# Nanobody Substitutions Against a Streptomyces PP2C Phosphatase

The target is a PP2C family protein-serine/threonine phosphatase from Streptomyces.

Target sequence: MRFTLGDSVGKGLQAAAAAEEASALVRREAGRGLPPGEVLGRLNTALAGASPSMDPVFCSALHGVAEIGEGPGCRLTVRLANAGHLPALVVRSDGRLERLYPTGPLAGILPGAEFGTAGSVLEEGDLLLCYTDGLLDAQCEGGRLGEGPVVAAARAHAGRPPEELVGALARTLSAPGVMACDDVAVLALRPAAA

Starting nanobody, numbered sequentially along the chain: QVQLQESGGGLVEAGGSLRLSCLGSGLGSRFHHIGWFRQAPGKEREFVASIRSRTGTTNYADSVKGRFTISRDNAKNTVYLQMSSLKPEDTAVYYCAGIKLGESPVWGQGTQVTVSS

Backbone model:
Amino acid sequence: MRFTLGDSVGKGLQAAAAAEEASALVRREAGRGLPPGEVLGRLNTALAGASPSMDPVFCSALHGVAEIGEGPGCRLTVRLANAGHLPALVVRSDGRLERLYPTGPLAGILPGAEFGTAGSVLEEGDLLLCYTDGLLDAQCEGGRLGEGPVVAAARAHAGRPPEELVGALARTLSAPGVMACDDVAVLALRPAAA
Amino acid sequence: QVQLQESGGGLVEAGGSLRLSCLGSGLGSRFHHIGWFRQAPGKEREFVASIRSRTGTTNYADSVKGRFTISRDNAKNTVYLQMSSLKPEDTAVYYCAGIKLGESPVWGQGTQVTVSS
Repeated sequence: MRFTLGDSVGKGLQAAAAAEEASALVRREAGRGLPPGEVLGRLNTALAGASPSMDPVFCSALHGVAEIGEGPGCRLTVRLANAGHLPALVVRSDGRLERLYPTGPLAGILPGAEFGTAGSVLEEGDLLLCYTDGLLDAQCEGGRLGEGPVVAAARAHAGRPPEELVGALARTLSAPGVMACDDVAVLALRPAAA
Repeated sequence: QVQLQESGGGLVEAGGSLRLSCLGSGLGSRFHHIGWFRQAPGKEREFVASIRSRTGTTNYADSVKGRFTISRDNAKNTVYLQMSSLKPEDTAVYYCAGIKLGESPVWGQGTQVTVSS
């Protein structure tokens, strides 16, 4: 199974068209079975080459492959490339948190950039959480929401059904005095029995 | 309206050093990334270095790795580019950029760096 999450520079119709082209490119290259780093390398080349105007096109993107692991139990092997996006958060069933950091720069910013692959093995009860900057940038009393509430929610829901964590984050964004100022996306992956 | 102000450019001999500064209100809080770009006469603007605001993660163009260091001082709303072992090929106008995903980049006016042989 392949998964993608990301954000692009700009607003309006031109930015939406660029984001749609980037998404279509990622789907097409992923459909060819390329490793995650090569998929983001192709995206980077396309964005770097499409910037003849004064405003360059950049995006942050995370693209990965999740495969059922061999052996007993529910295991999910995750491999991902990360072009300047927030770290993916691995939530272990015992409450430990691990981060899969960027493996390259923003897509489009550096021609010829190469993207490495980071990985993790998720055991039963483990979760991979990916999200966009819009979540952390939500306005609240005292400033922006930040990573703290996301980390706290992840710890509190370790080992629990992933929809409970996603629901808790959604309630945080809907709380009185909290306002999302940009698009928010959250993706949660877990090993599934069959 | 956020405005970015570069400073620290000038004339320097090959092998020398300069430190560029980029000052802007909200630099550390408004932008997801802050970057340095440069443009030599007759060439397209090219990436030099960037820093991600939340994590401090840095990236560099191959041509400057090991010679340039990007850093920031959040208390002063300033991002720096420390340039060492300068070469004539580093001659360019250097631009600071504030990058917030979902918005167009914010550019400074640029500062000239000239490296004489």

All structures here are computer models, and every binding outcome is a prediction drawn from them rather than a measurement.

## Trial 1

Q: In the binder's CDR1, S29 grazes target R144, while H33 hydrogen-bonds to the backbone of target G84 and packs against G84 and L106. What is the verdict on S29L+H33M?

A: Detrimental, by prediction, so the starting design remains the parent sequence. The binder sits differently, L29 finds no lasting partner, and M33 touches only target L106. Methionine cannot donate the histidine's hydrogen bond, a plausible cause, though either substitution could contribute.

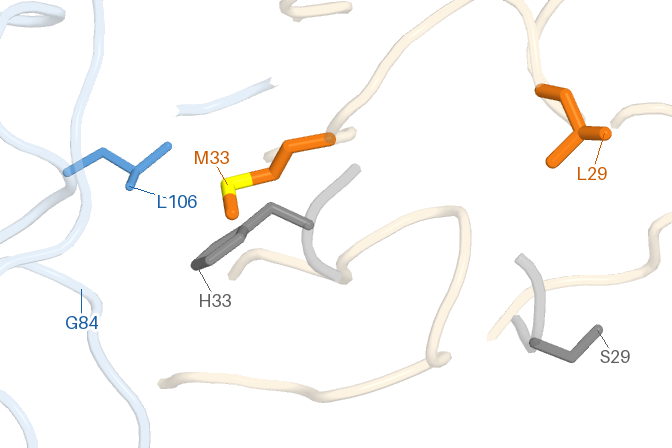
Binder substitutions H33M and S29L with target G84 and L106, showing old side chains in gray, new ones in orange and target residues in blue. These views use one predicted model apiece and draw its polar contacts as dashes; the text goes by what most predictions agree on, which may be fewer bonds.

## Trial 2

Q: Binder H32, in CDR1, rests against target D133 and hydrogen-bonds to D137. Does H32Y outperform the parent sequence?

A: No, it is predicted to underperform badly. Y32 hydrogen-bonds to target D133 and touches V9, but gives up D137. The binder shifts, and its framework residues F37 and F47 trade hydrophobic partners. Tyrosine is probably too large for this spot.

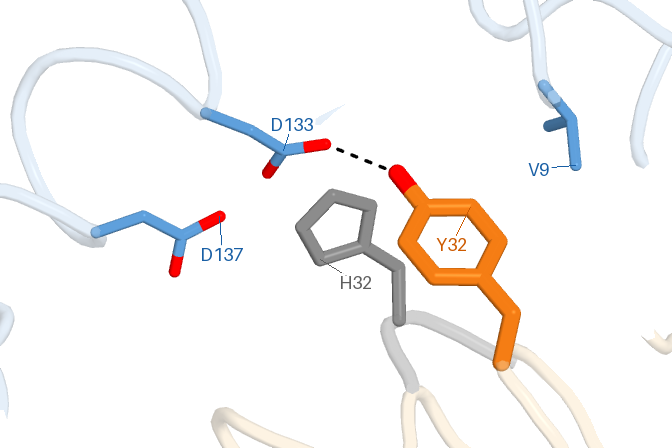
Binder H32Y with target V9, D133 and D137.

## Trial 3

Q: In CDR3, binder I99 packs against target F58 and L106, and binder P105 against target V9. Is I99F+P105I neutral for predicted binding?

A: Yes, it is predicted to be neutral, and the parent sequence stays. F99 contacts target F58 and I109, while I105 reaches V9, P56 and F58. This greasy surface seems to accept other hydrophobic shapes without rewarding them.

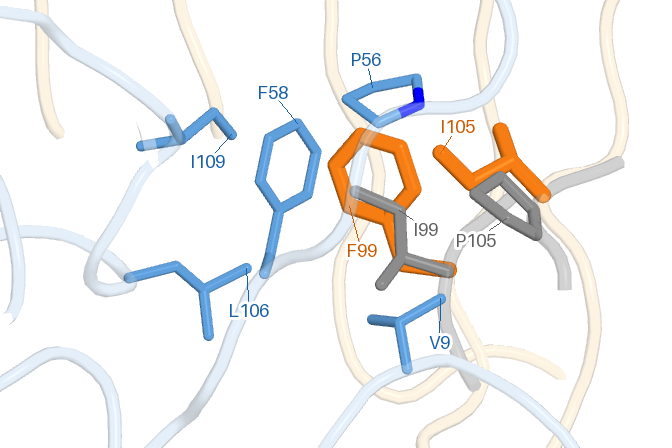
Binder I99F and P105I with target V9, P56, F58, L106 and I109.

## Trial 4

Q: Binder L101, in CDR3, lies against target D7. True or false: L101F strengthens predicted binding.

A: True, predicted binding improves, and this variant becomes the parent sequence. F101 keeps target D7 and adds S8, V9, S60 and L106. The broad aromatic ring likely fills space that leucine leaves open.

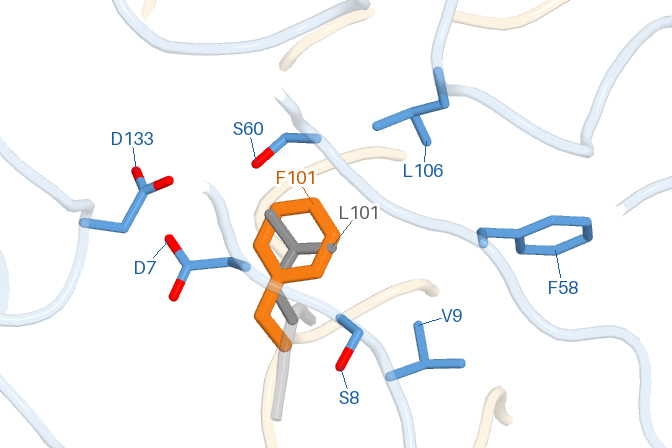
Binder L101F with target D7, S8, V9, F58, S60, L106 and D133.

## Trial 5

Q: Binder F101 covers target D7, S8, V9, S60 and L106, and nearby in CDR3, E103 forms a backbone hydrogen bond with target G10. True or false: F101L+E103G changes modeled binding very little.

A: False; modeled binding deteriorates. L101 reaches only target D7 and S60, while G103 preserves the backbone bond, which needs no side chain. Given trial 4, losing the ring is the likely cause, although glycine may also loosen the loop.

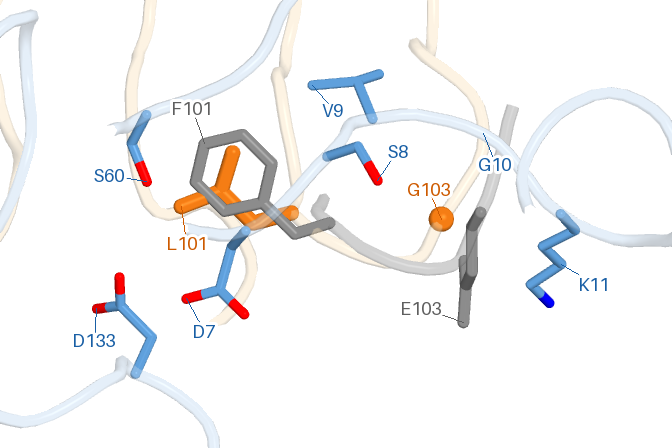
Binder F101L and E103G with target D7, S8, V9, G10, K11, S60 and D133.

## Trial 6

Q: Binder H33 hydrogen-bonds to target G84 and leans on L106, while S104 in CDR3 only brushes target G10. Is the H33N+S104G variant predicted to bind less well than the parent sequence?

A: Yes, it is predicted to bind much more weakly. N33 retains target L106 but loses G84, and G104 still only brushes G10. Asparagine may be too short to stand in for histidine, though added flexibility from glycine cannot be excluded.

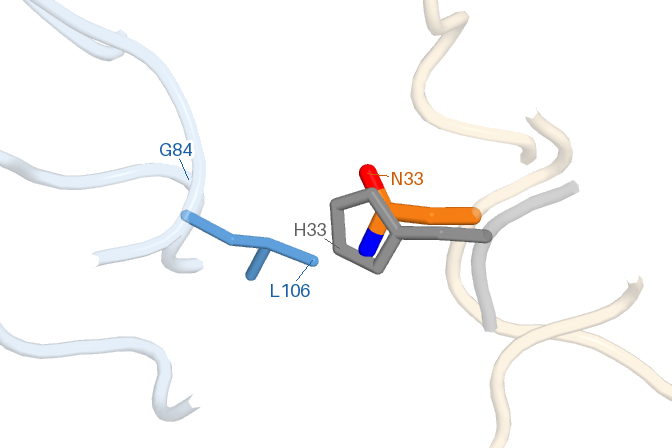
Binder H33N with target G84 and L106.

## Trial 7

Q: Binder H32 engages target D133 and D137, and binder H33 engages target G84 and L106. What is the verdict on H32Q+H33R?

A: Strongly detrimental in the prediction. Q32 has no stable contact. R33 keeps the hydrogen bond to target G84 and forms a salt bridge with D133, but the binder shifts and its framework contacts rearrange. The new charge pair apparently cannot make up for the disturbed fit.

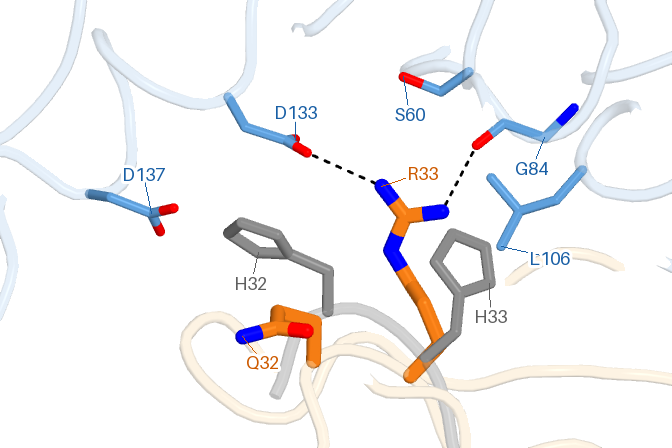
Binder H33R and H32Q with target S60, G84, L106, D133 and D137.

## Trial 8

Q: In CDR2, binder R54 packs against target L136 and pairs with D137, but lies near the similarly charged R144. In CDR3, K100 skims target V9 and D137. Does R54Y+K100R outperform the parent sequence?

A: Yes, it is predicted to outperform, and both substitutions are carried forward. Y54 packs against target L86, L136 and R144, and hydrogen-bonds to D137, R144 and the L136 backbone. R100 forms salt bridges with target D137 and D182. Relieved repulsion, broader packing and new charge pairs may all help, so neither substitution can take sole credit.

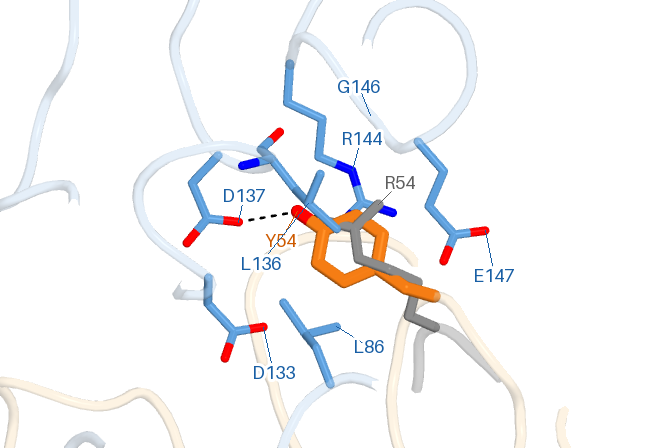
Binder R54Y with target L86, D133, L136, D137, R144, G146 and E147.

## Trial 9

Q: Binder Y54 both packs and hydrogen-bonds around target L136, D137 and R144, while binder S104 lightly touches target G10. Is Y54F+S104N a neutral change?

A: Yes, it is modeled as neutral and is not kept. F54 loses the hydrogen bonds but packs against target L86, P87, L136 and E147, and N104 bonds to the backbone of target K11. The ring may matter more than the hydroxyl, unless N104 masks a loss.

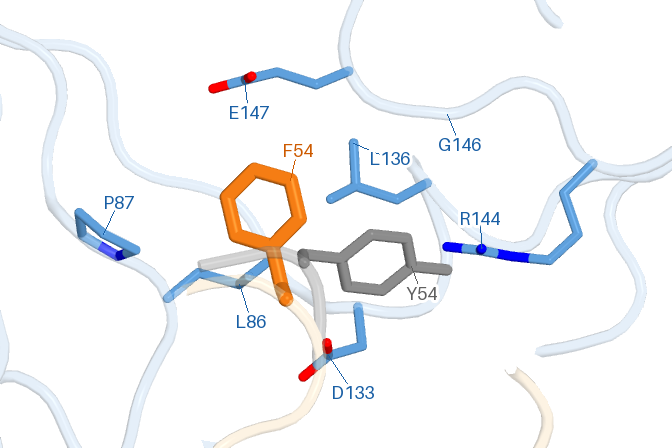
Binder Y54F with target L86, P87, D133, L136, R144, G146 and E147.

## Trial 10

Q: Binder Y54 lies against target L86, L136 and R144, and binder I99 against target F58 and L106. True or false: Y54T+I99K strengthens predicted binding.

A: False; predicted binding gets far weaker. The model finds no reliable placement for the binder, so new contacts cannot be read. Threonine removes the ring and lysine brings charge to a hydrophobic patch, and either could be responsible.

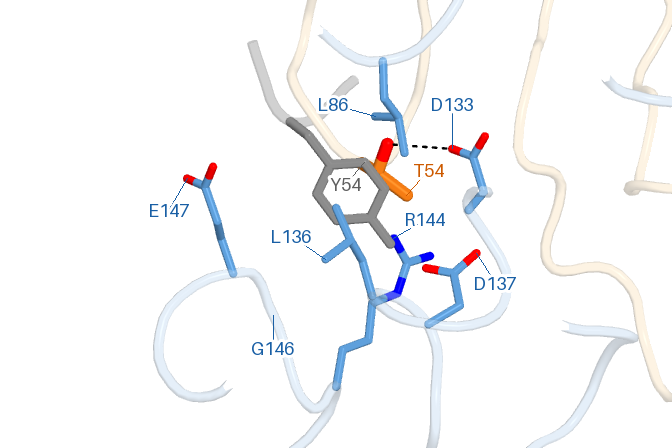
Binder Y54T with target L86, D133, L136, D137, R144, G146 and E147.

## Trial 11

Q: The backbone of binder S29 now hydrogen-bonds to target R144, and binder I99 still meets target F58 and L106. True or false: S29Y+I99R changes computed binding very little.

A: False; predicted binding deteriorates sharply, again with no trustworthy binding arrangement. This trial and trial 10 both put a positive charge at position 99, whereas phenylalanine was tolerated. That suggests a need for a nonpolar side chain, though neither trial isolates it.

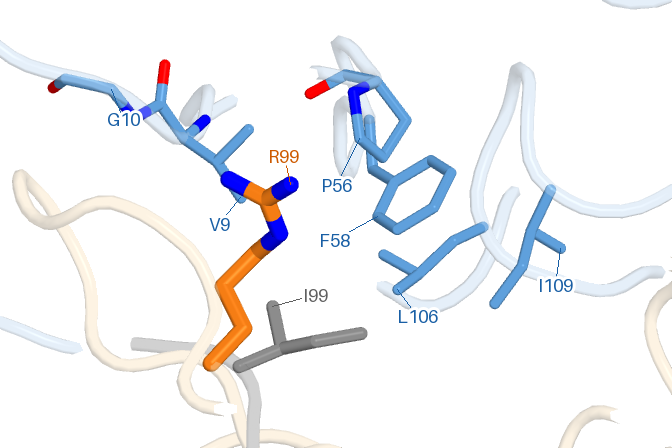
Binder I99R, overlaid on the parent sequence's pose, with target V9, G10, P56, F58, L106 and I109.

## Trial 12

Q: Binder H33 nestles against target G84 and L106, hydrogen-bonding to the G84 backbone. Is the variant with H33R alone expected to bind less well than the parent sequence?

A: Yes, its predicted binding is far weaker. R33 keeps that hydrogen bond and the L106 contact, yet the binder shifts, and its H32 loses target D133 and D137. The bond alone is evidently insufficient. Taken with the methionine and asparagine variants, this suggests that the site also needs histidine's compact ring.

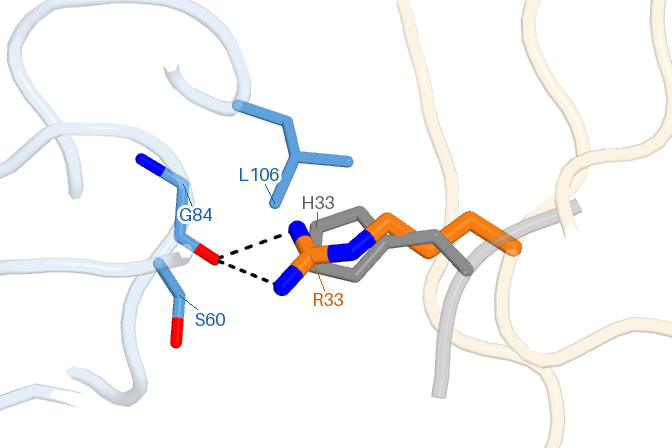
Binder H33R with target S60, G84 and L106.

## Trial 13

Q: In CDR2, binder R52 hydrogen-bonds to the target G84 backbone, packs against H85 and L86, and forms a salt bridge with D133. In CDR3, G102 bonds backbone to backbone with target S8. What is the verdict on R52K+G102K?

A: Neutral, by prediction, so the parent sequence stays. K52 keeps everything but the G84 bond. K102 preserves the backbone pairing and adds a salt bridge with target D7. The gain and loss may cancel, or both may be minor.

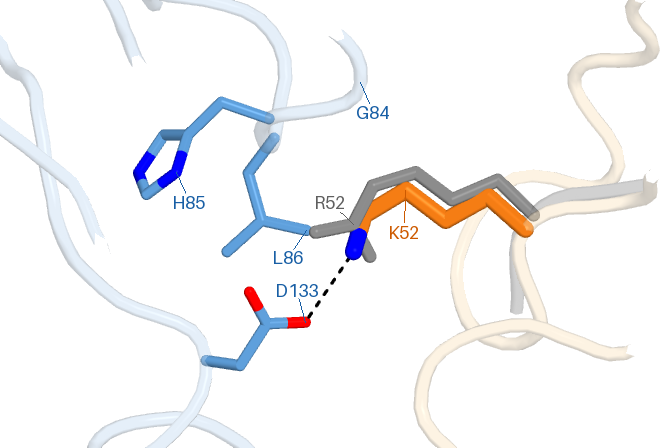
Binder R52K with target G84, H85, L86 and D133.

## Trial 14

Q: Binder T55, in CDR2, rests on target P87, and binder S104 grazes target G10. Does T55V+S104D outperform the parent sequence?

A: Yes, it outperforms in the prediction and becomes the new parent sequence. V55 still rests on target P87, and D104 only skims G10 and K11, so the contacts do not explain the gain. Valine may suit the nonpolar proline, or aspartate may be attracted to the lysine.

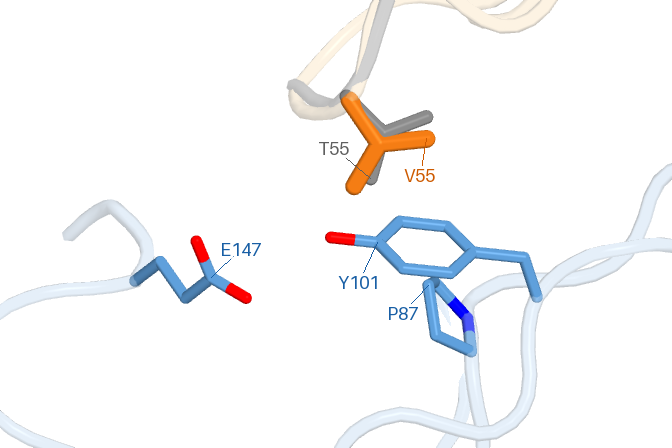
Binder T55V with target P87, Y101 and E147.

## Trial 15

Q: In CDR1, binder G28 has no lasting target contact, while H32 packs against target D133 and hydrogen-bonds to D137. Is G28T+H32N a neutral change?

A: Yes, it is predicted to be neutral and is not adopted. T28 brushes target R144, and N32 hydrogen-bonds to both D133 and D137. A small donor seems to fit where tyrosine does not. Binder R100 loses its salt bridges, so they may be dispensable or offset here.

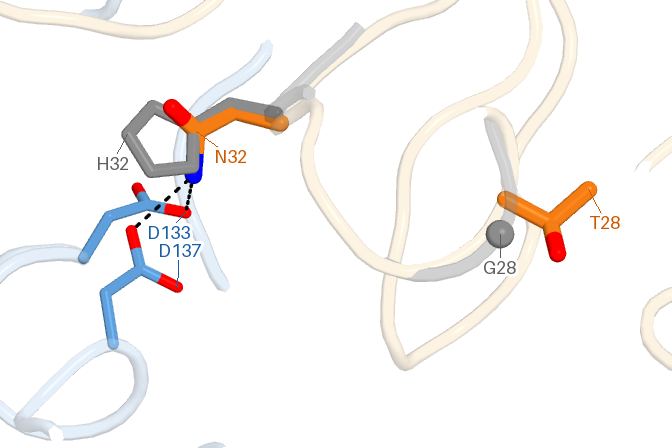
Binder H32N and G28T with target D133 and D137.

## Trial 16

Q: Binder V55 touches target P87, and binder I99 touches target F58 and L106. True or false: V55T+I99F strengthens predicted binding.

A: False; predicted binding is essentially unchanged, and the parent sequence stands. T55 contacts target P87 and Y101, and F99 contacts V9 and F58. Position 99 again accepts a hydrophobic replacement. Restoring threonine at no clear cost hints that D104 mattered in trial 14, but the accompanying I99F leaves this uncertain.

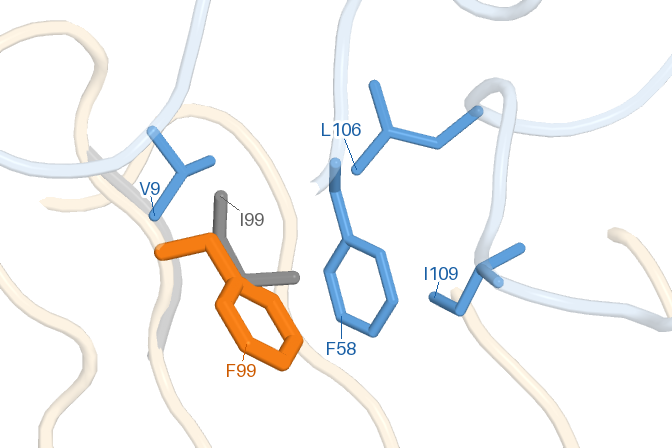
Binder I99F with target V9, F58, L106 and I109.

## Trial 17

Q: Binder R52 contacts target G84, H85 and L86 and pairs its charge with D133. True or false: R52Q changes modeled binding very little.

A: True, according to the prediction, so it is not carried forward. Q52 gives up the salt bridge but hydrogen-bonds to the backbones of target G84 and H85. Since lysine is also tolerated, this position seems to accept different polar contacts without requiring a charge.

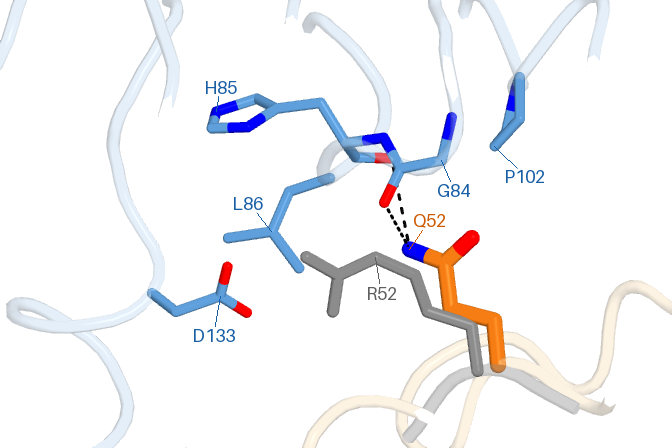
Binder R52Q with target G84, H85, L86, P102 and D133.

## The best design and what the target favors

The best design comes from trial 14 and carries R54Y+T55V+K100R+L101F+S104D. It is predicted to bind far better than the starting nanobody, with a confidently modeled interface.

Final sequence: QVQLQESGGGLVEAGGSLRLSCLGSGLGSRFHHIGWFRQAPGKEREFVASIRSYVGTTNYADSVKGRFTISRDNAKNTVYLQMSSLKPEDTAVYYCAGIRFGEDPVWGQGTQVTVSS

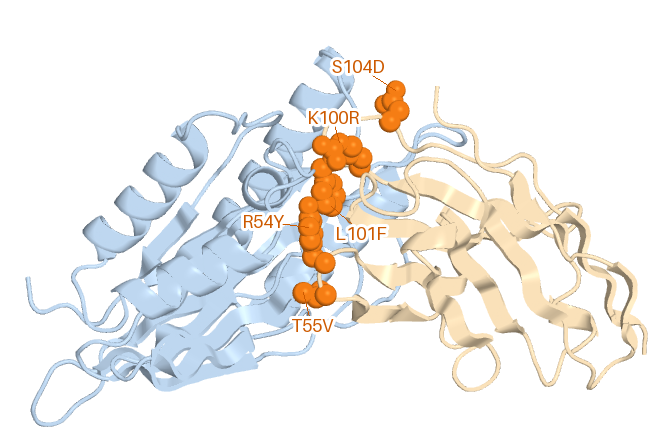
The whole final complex, with the target in pale blue, the binder in pale orange and side chains that differ from the start as orange spheres.

The predictions favor keeping binder H33 against target G84 and L106, and a compact hydrogen-bond donor at position 32, histidine or asparagine, facing target D133 and D137. In CDR3, they favor phenylalanine over leucine at 101, the one gain traced to a single substitution, and a hydrophobic residue at 99 against target F58. Backbone bonds from binder 102 and 103 to target S8 and G10 survive the side-chain changes tried, while framework F37 and F47 cover target F58, I109 and L110.

An aromatic ring at binder 54 appears to suit target L86 and L136, and position 52 accepts arginine, lysine or glutamine. R100, V55 and D104 arrive in favorable pairs, with their individual worth unresolved.

The predictions argue against replacing H33, placing tyrosine at 32 and, less directly, putting positive charge at 99. Overall, they favor added packing that preserves the binder's placement, while an extra salt bridge is no guarantee of improvement.